# Fitting an Antibody to a LysM Protein

How can one binding surface satisfy greasy side chains, charged groups and exposed backbone at once? This site on a LysM peptidoglycan-binding domain-containing protein from a Clostridiales bacterium presented all three.

Target sequence: MLEKRSAKFHRVEKGQTLADIAAYYSTSVYLLVKENGLKCPIFVGQVLIVPKERGNLYVVKEGDTKTLLCGSAERYEKLNGKSFYIGMRVLLQ

Starting antibody Fv: VH: QVQLVESGGGVAQPGRSLRLSCAASGFTFVLSFMHWVRQAPGKGLEWVAGIEPEGNLAYYTDSVKGRFTISRDNSRSTLYLDINSLRAEDTAVYYCARVDILSDDNAFDLWGLGTLVTVSS VL: DIQVTQSPSSLSAFVGDRVTITCRASQGIDDDLNWYQQKPGRAPKLLISSASRLQRGVPSRFTASGSGTHFTLTISSLQPEDFATYYCQQGYNFSRAAFGGGTKVDIK

Backbone model:
Amino acid sequence: MLEKRSAKFHRVEKGQTLADIAAYYSTSVYLLVKENGLKCPIFVGQVLIVPKERGNLYVVKEGDTKTLLCGSAERYEKLNGKSFYIGMRVLLQ
Amino acid sequence: QVQLVESGGGVAQPGRSLRLSCAASGFTFVLSFMHWVRQAPGKGLEWVAGIEPEGNLAYYTDSVKGRFTISRDNSRSTLYLDINSLRAEDTAVYYCARVDILSDDNAFDLWGLGTLVTVSS
Amino acid sequence: DIQVTQSPSSLSAFVGDRVTITCRASQGIDDDLNWYQQKPGRAPKLLISSASRLQRGVPSRFTASGSGTHFTLTISSLQPEDFATYYCQQGYNFSRAAFGGGTKVDIK
Repeated sequence: MLEKRSAKFHRVEKGQTLADIAAYYSTSVYLLVKENGLKCPIFVGQVLIVPKERGNLYVVKEGDTKTLLCGSAERYEKLNGKSFYIGMRVLLQ
Repeated sequence: QVQLVESGGGVAQPGRSLRLSCAASGFTFVLSFMHWVRQAPGKGLEWVAGIEPEGNLAYYTDSVKGRFTISRDNSRSTLYLDINSLRAEDTAVYYCARVDILSDDNAFDLWGLGTLVTVSS
Repeated sequence: DIQVTQSPSSLSAFVGDRVTITCRASQGIDDDLNWYQQKPGRAPKLLISSASRLQRGVPSRFTASGSGTHFTLTISSLQPEDFATYYCQQGYNFSRAAFGGGTKVDIK
């Protein structure tokens, strides 16, 4: 179904969301959208650049802050953008 | 044009249910955190509910938890609010509002015109 | 939950006056504080995002600053068209957006 996890490119398959693809490659939705300049919904057969920033994915819990997770708000936002909410899957470096 | 249009408001009796809809156009709906914000006559803005871009997680203010359900249909670019067990204090103009997860800002940068819900016997 | 408290709840001032509205957050929210203007019968309009970023089309007499827990909105020379209610809102955590109670600005 999905290509191997180390690939530089990904071909969108039926039923895949941005969150699914980002999770599979251990990256953030923010970077996936940014690296591909996405402004429209993804479509089957679309080829996406997989971001080279990959690492530990973490699910935000009550009480977390951007600083606690990544050392600073700036470091968090470089990987994940400004969005922050409980249950969000975020990339830690 | 980029817009949000609410519908489904009206007059309802206490204890009844209503569904509000918010139709989005001109932007990538699936890249937005969507919210409902209400304003009772003569009162301030009250955040009611929010739903993350994929529709998997939803959040509610305490006074509506268990009675209201926020949902979204990303294939139709439509946001919903199901209001059950209506109470007089639910009388308000209901706005939908967006936060674009790609912007440099965490702000409600786009609002609908609102739809009025009146709860009266 | 992040609560925001806004003051004053109302004020009246003459055209040309400098007015300041404050917003306090119950915990640190970095620069994720937004300001909205609402005129009677209309939807709110975003004025300032990220504590200090003026939105397109908003007059330069509007300025804002703050970080952490204390934020201000200033209108340097109040104009008749500034009659409105102003709201602050925390944008740090989208799981629970919170608005301040509003500040109604009346022009004498």

Computation, rather than experiment, supplied every structure and binding outcome here. Residues were numbered sequentially along each chain, not by an antibody scheme. Each trial was built on the current lead, the best design so far, and its swaps were kept only if it outperformed that lead.

## The light-chain loops and the edge of CDR-H1

With light-chain Asp31Thr and Ser95Gly swapped in, trial 1 ended up a much weaker predicted binder. Asp31 had formed a salt bridge with target Lys82, and Ser95 had hydrogen-bonded to the backbone of target Ile86. The swaps removed the groups responsible, but the complex could not be modelled reliably.

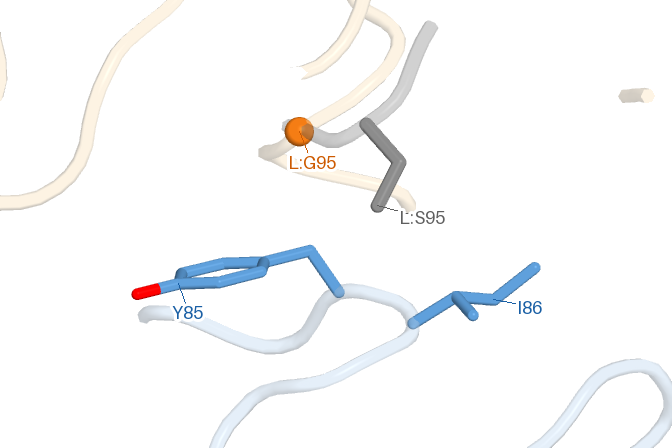
Light-chain Ser95Gly beside target Tyr85 and Ile86, with the old side chain gray, the new one orange and target residues blue. In every panel, a dashed line is a polar contact in that particular model; the description keeps to bonds found in a majority of the models.

In trial 2, heavy-chain Thr28Gln and Tyr59Leu appeared to compromise predicted binding severely. Thr28 had hydrogen-bonded to the target backbone at Lys39, and Tyr59 at Ile86. A leucine side chain cannot make such a bond, though without a trustworthy structure the cause stayed uncertain.

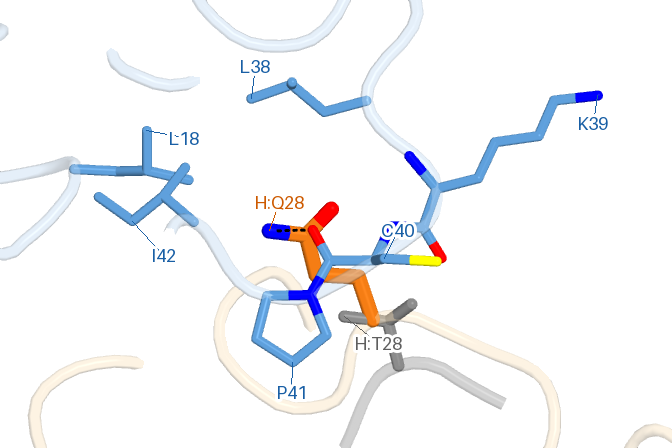
Heavy-chain Thr28Gln near target Lys39, Cys40 and Pro41.

With heavy-chain Asp105Asn and light-chain Asn93Ser in trial 3, the modelled grip loosened sharply. Asp105 had only grazed target Lys82, and Asn93 target Phe84 through Ile86. These faint contacts did not explain the loss, and no dependable structure emerged.

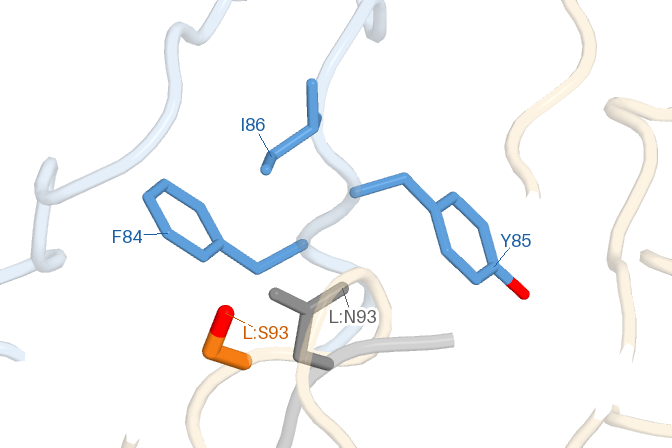
Light-chain Asn93Ser near target Phe84, Tyr85 and Ile86.

## CDR-H1 and the target's lysines

Swapped into the current lead in trial 4, heavy-chain Thr28Ala and Leu31Tyr boosted predicted binding. Leu31 had merely brushed the target, whereas Tyr31 packed against target Leu18, Cys40 and Pro41 and hydrogen-bonded to the backbone of Cys40 and Ile42. Its broad ring and polar tip plausibly outweighed the bond to target Lys39 that Ala28 gave up. Both swaps were carried forward.

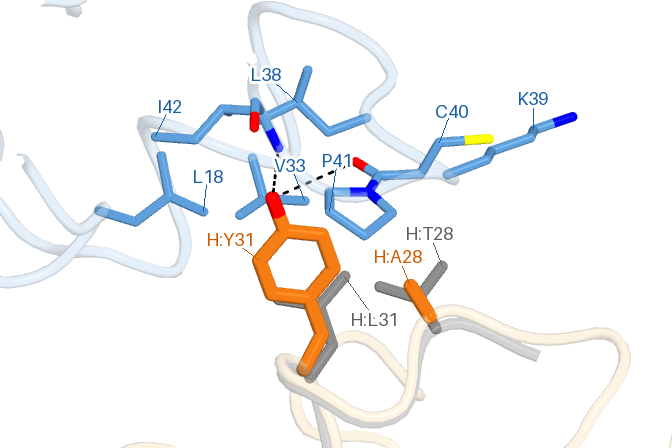
Heavy-chain Leu31Tyr and Thr28Ala near target Leu18 and Lys39 through Ile42.

Following heavy-chain Val30Ile and light-chain Asp32Pro in trial 5, the antibody was expected to bind far less tightly. Ile30 rested on target Pro41 as valine had, but Pro32 lost the salt bridges to target Lys66 and Lys82. That missing charge, perhaps with a distorted loop, seemed the likelier cause.

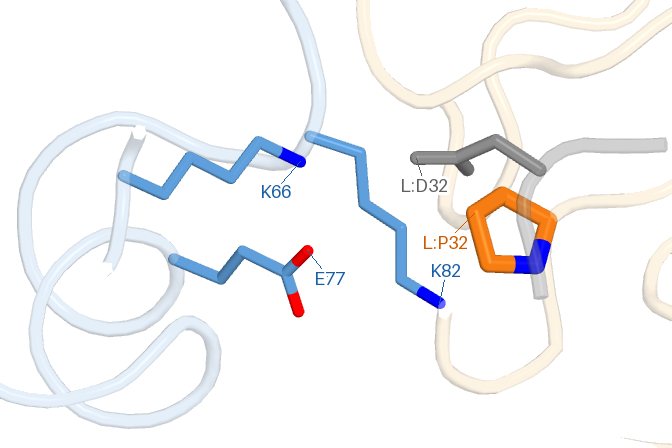
Light-chain Asp32Pro near target Lys66, Glu77 and Lys82.

## CDR-H2 and the surroundings of target Tyr85

For heavy-chain Glu54Leu and light-chain Tyr92Ser in trial 6, computed affinity declined. Leu54 could not reproduce glutamate's hydrogen bonds to target Thr17 and the Ala19 backbone. The short Ser92 lost tyrosine's packing and backbone bond at target Lys66 and scarcely reached Phe84. Either loss could have mattered.

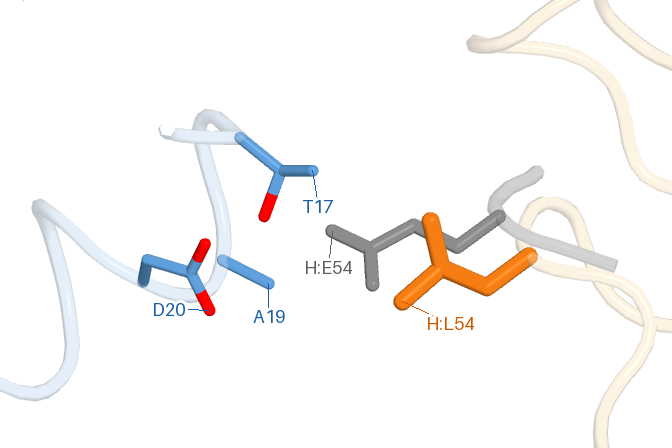
Heavy-chain Glu54Leu near target Thr17 and Ala19.

Heavy-chain Asp105Val and light-chain Ser95Trp made trial 7 a much weaker predicted binder. Val105 remained peripheral, while Trp95 traded the bond to target Ile86 for packing against Tyr85. Light-chain Tyr92 also lost its hold on target Lys66, suggesting that the bulky indole disturbed the loop.

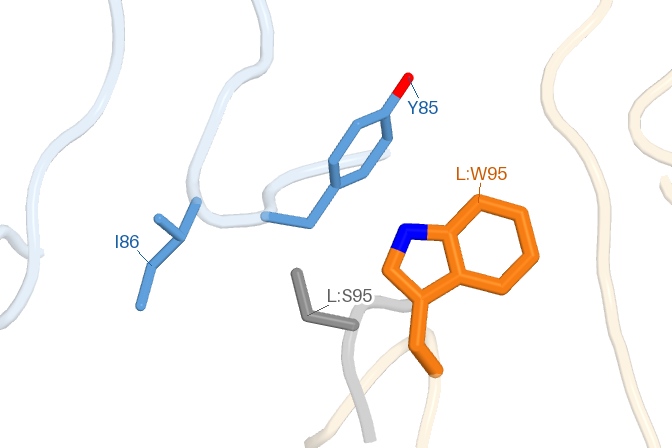
Light-chain Ser95Trp near target Tyr85 and Ile86.

In trial 8, heavy-chain Phe33Asn and Tyr59Thr appeared to compromise modelled binding. Both rings had lain against target Tyr85, and Tyr59 had also bonded to the target's Ile86 backbone. Asn33 gained a hydrogen bond to target Ser83, but Thr59 made no lasting contact. The new bond apparently could not repay those losses.

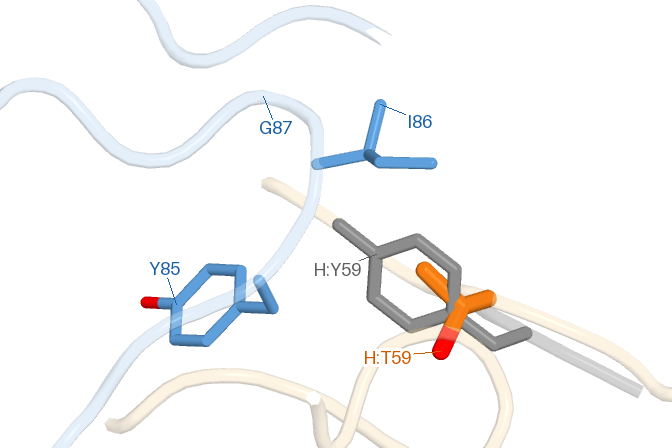
Heavy-chain Tyr59Thr near target Tyr85, Ile86 and Gly87.

With heavy-chain Pro53Phe and light-chain Asp32Glu in trial 9, the predicted grip tightened. Phe53 packed against target Tyr85, which proline had hardly reached. Glu32 kept the salt bridges to target Lys66 and Lys82, along with the nearby like charge of Glu77. The added aromatic packing was the likelier benefit, although it was not tested alone. Both swaps joined the current lead.

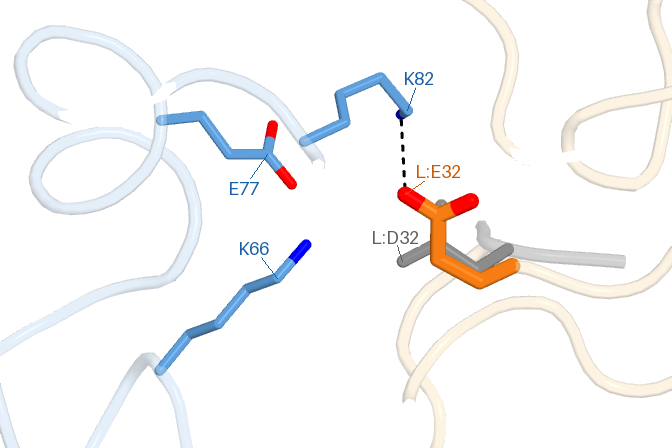
Light-chain Asp32Glu near target Lys66, Glu77 and Lys82.

## CDR-H1 and CDR-L3 along the target backbone

Introduced in trial 10, heavy-chain Tyr31Asn and light-chain Ser95Gly greatly impaired predicted binding. Asn31 bonded to the backbone of target Leu38 but lost tyrosine's packing and its bond to Cys40. Gly95 lost the bond to target Ile86. Both smaller residues probably left useful target surface unengaged.

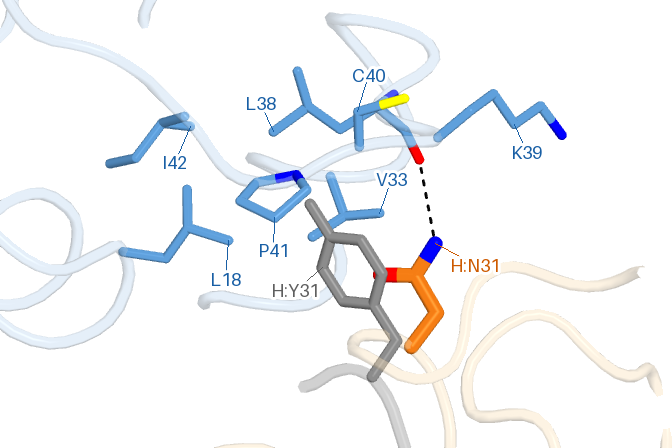
Heavy-chain Tyr31Asn near target Leu18, Leu38 and Cys40.

Following heavy-chain Phe33Tyr and Asn106Trp in trial 11, binding was expected to be far weaker. Tyr33 kept its packing and added a hydrogen bond to target Ser83. Trp106 lay against target Lys82 and Ser83 but lost asparagine's bond to the Lys82 backbone. Light-chain Tyr92 also came away from target Lys66 and Phe84, possibly through crowding.

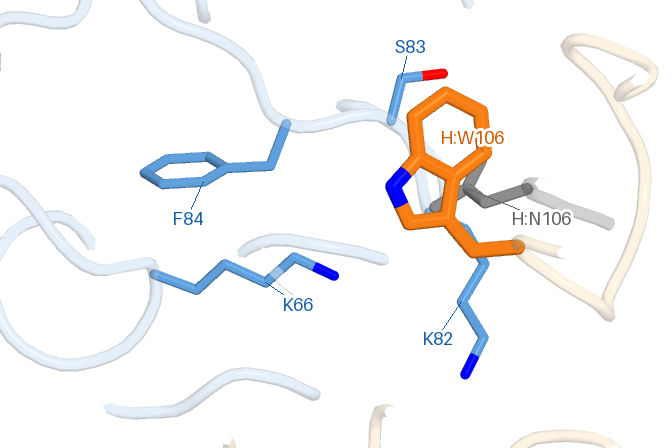
Heavy-chain Asn106Trp near target Lys82 and Ser83.

For heavy-chain Tyr31Ile and light-chain Tyr92Asp in trial 12, computed affinity fell steeply. Each tyrosine had combined packing with a backbone bond, to target Cys40 and Lys66 respectively. Neither replacement offered a ring or the same reach, a plausible explanation, although the antibody's placement was too uncertain to check.

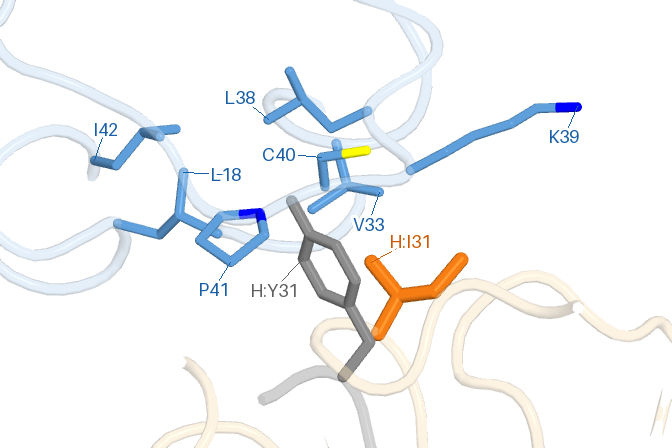
Heavy-chain Tyr31Ile near target Leu18, Lys39 and Cys40.

Heavy-chain Phe33Ile and light-chain Ser95Val left trial 13 a much weaker predicted binder. Both new side chains packed against target Tyr85, but Val95 lacked the hydroxyl for bonding to Ile86. Light-chain Tyr92 again lost target Lys66 and Phe84. As with tryptophan at light-chain position 95, greasy contact seemed a poor substitute for serine's bond.

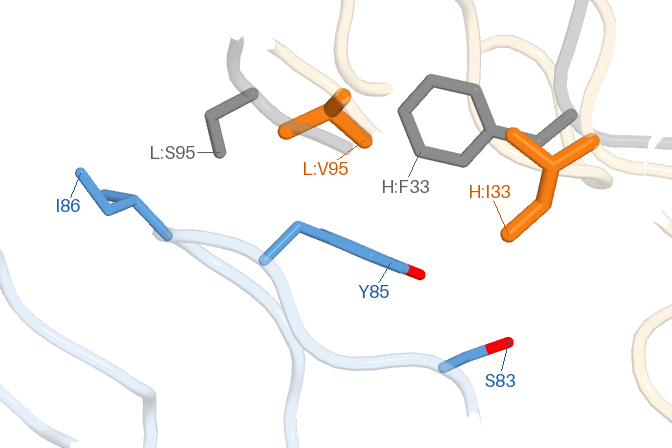
Light-chain Ser95Val and heavy-chain Phe33Ile near target Ser83, Tyr85 and Ile86.

In trial 14, heavy-chain Val30Phe and light-chain Asn93Val appeared to compromise predicted binding badly. Val30 had rested on target Pro41, and Asn93 by now on target Phe84. Extra bulk or branching may have fitted poorly, but no reliable complex was available to show it.

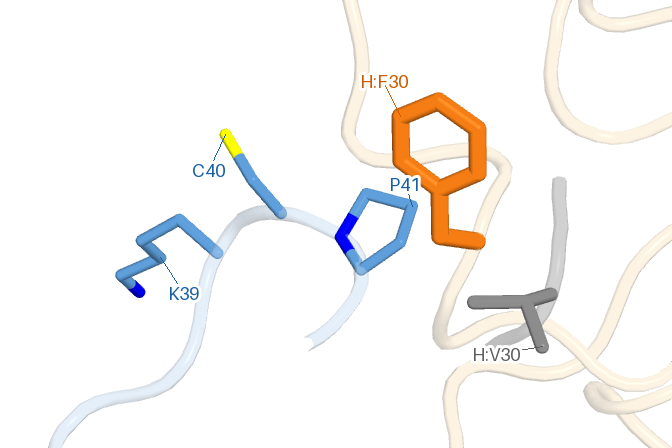
Heavy-chain Val30Phe near target Lys39, Cys40 and Pro41.

With light-chain Tyr92Pro and Asn93Gln in trial 15, the modelled grip loosened greatly. Pro92 retained none of tyrosine's contacts, and Gln93 only skimmed target Lys66 and Phe84. The antibody shifted, and light-chain Asp31 and Glu32 lost their salt bridges to target Lys82. This suggested that CDR-L3 helped position the neighboring loop.

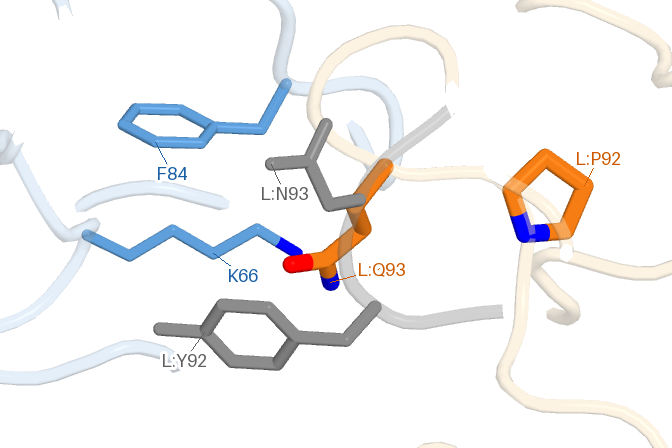
Light-chain Tyr92Pro and Asn93Gln near target Lys66 and Phe84, with the old binder overlaid on the new pose.

## CDR-H3 and the neighboring loops

Placed in the current lead in trial 16, heavy-chain Leu102Pro and light-chain Asp30Ser strongly impaired predicted binding. Leu102 had lightly touched target Val33, Leu38 and Lys39, and Asp30 target Lys66 and Ala73. Those contacts explained little, and the new arrangement was unresolved. Proline may have reshaped CDR-H3.

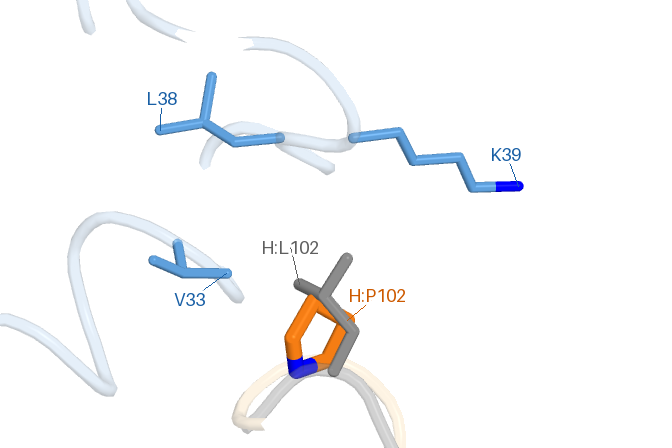
Heavy-chain Leu102Pro near target Val33, Leu38 and Lys39.

Following light-chain Glu32Asp and Phe94Gln in trial 17, the antibody was expected to bind more tightly. The restored Asp32 preserved the salt bridges. Gln94 gave up phenylalanine's packing against target Ser83 and Tyr85, kept the main-chain bond to target Phe84, and added hydrogen bonds to Ser83 and the Phe84 backbone. An amide plausibly suited these polar groups better, though the swaps were not separated. Both were kept.

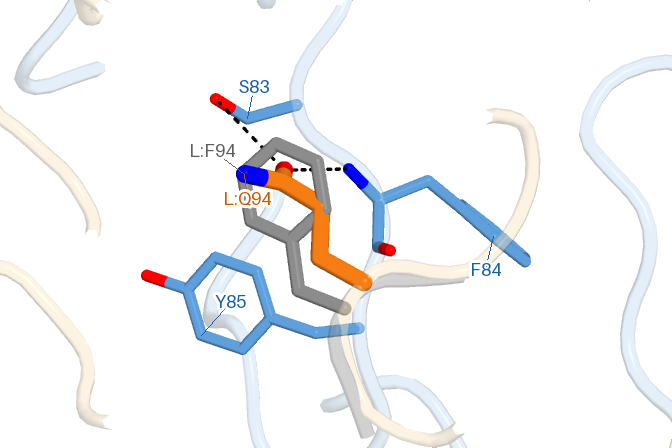
Light-chain Phe94Gln near target Ser83, Phe84 and Tyr85.

For the heavy-chain reversions Tyr31Leu and Phe53Pro in trial 18, computed affinity dropped sharply. Leu31 kept its packing against target Val33 but lost that against Leu18, Leu38 and Cys40, along with the backbone bond. Pro53 scarcely met target Tyr85. The result supported the aromatic pair without dividing the credit.

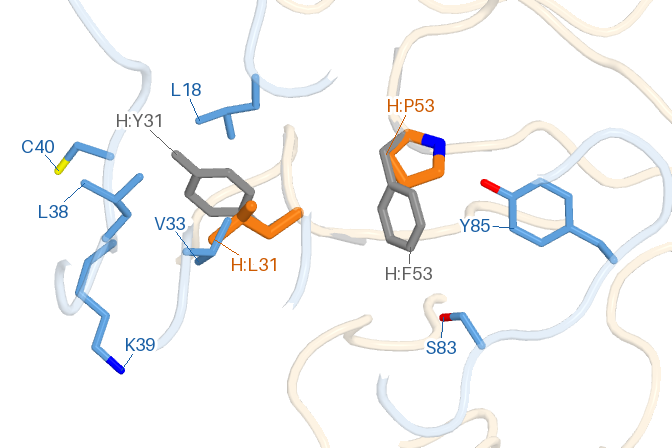
Heavy-chain Tyr31Leu and Phe53Pro near target Leu18, Val33, Cys40 and Tyr85.

## The whole interface

The best design came from trial 17 and was predicted to bind far better than the start. It carried heavy-chain Thr28Ala, Leu31Tyr and Pro53Phe, plus light-chain Phe94Gln.

Final sequence: VH: QVQLVESGGGVAQPGRSLRLSCAASGFAFVYSFMHWVRQAPGKGLEWVAGIEFEGNLAYYTDSVKGRFTISRDNSRSTLYLDINSLRAEDTAVYYCARVDILSDDNAFDLWGLGTLVTVSS VL: DIQVTQSPSSLSAFVGDRVTITCRASQGIDDDLNWYQQKPGRAPKLLISSASRLQRGVPSRFTASGSGTHFTLTISSLQPEDFATYYCQQGYNQSRAAFGGGTKVDIK

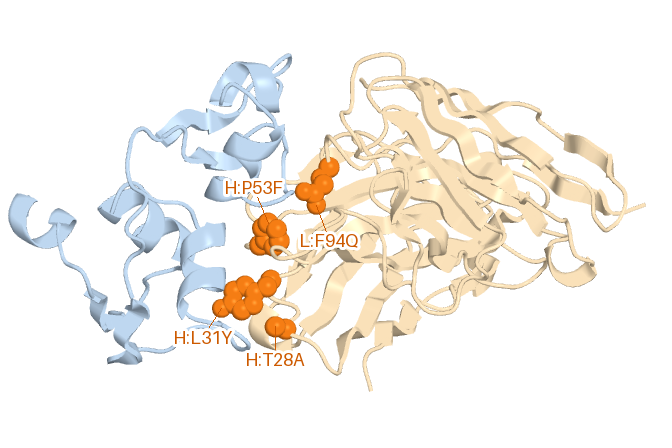
The final complex, with the target pale blue, the binder pale orange and side chains that differ from the start as orange spheres.

The predictions favored side chains that combined packing with hydrogen bonds to the target backbone: heavy-chain Tyr31 at target Cys40, heavy-chain Tyr59 at target Ile86, and light-chain Tyr92 at target Lys66. They also favored heavy-chain Phe33 and Phe53 around target Tyr85. The preferred polar partners were light-chain Gln94 and the small Ser95 along target Ser83 through Ile86, acidic light-chain residues 31 and 32 facing the target's lysines, and heavy-chain Glu54 at target Thr17.

Because swaps came in pairs, each preference remained an inference. Within that limit, the predictions favored avoiding new prolines in the contact loops, replacement of the backbone-bonding tyrosines or light-chain Ser95, and bulk that might pull light-chain Tyr92 away from target Lys66.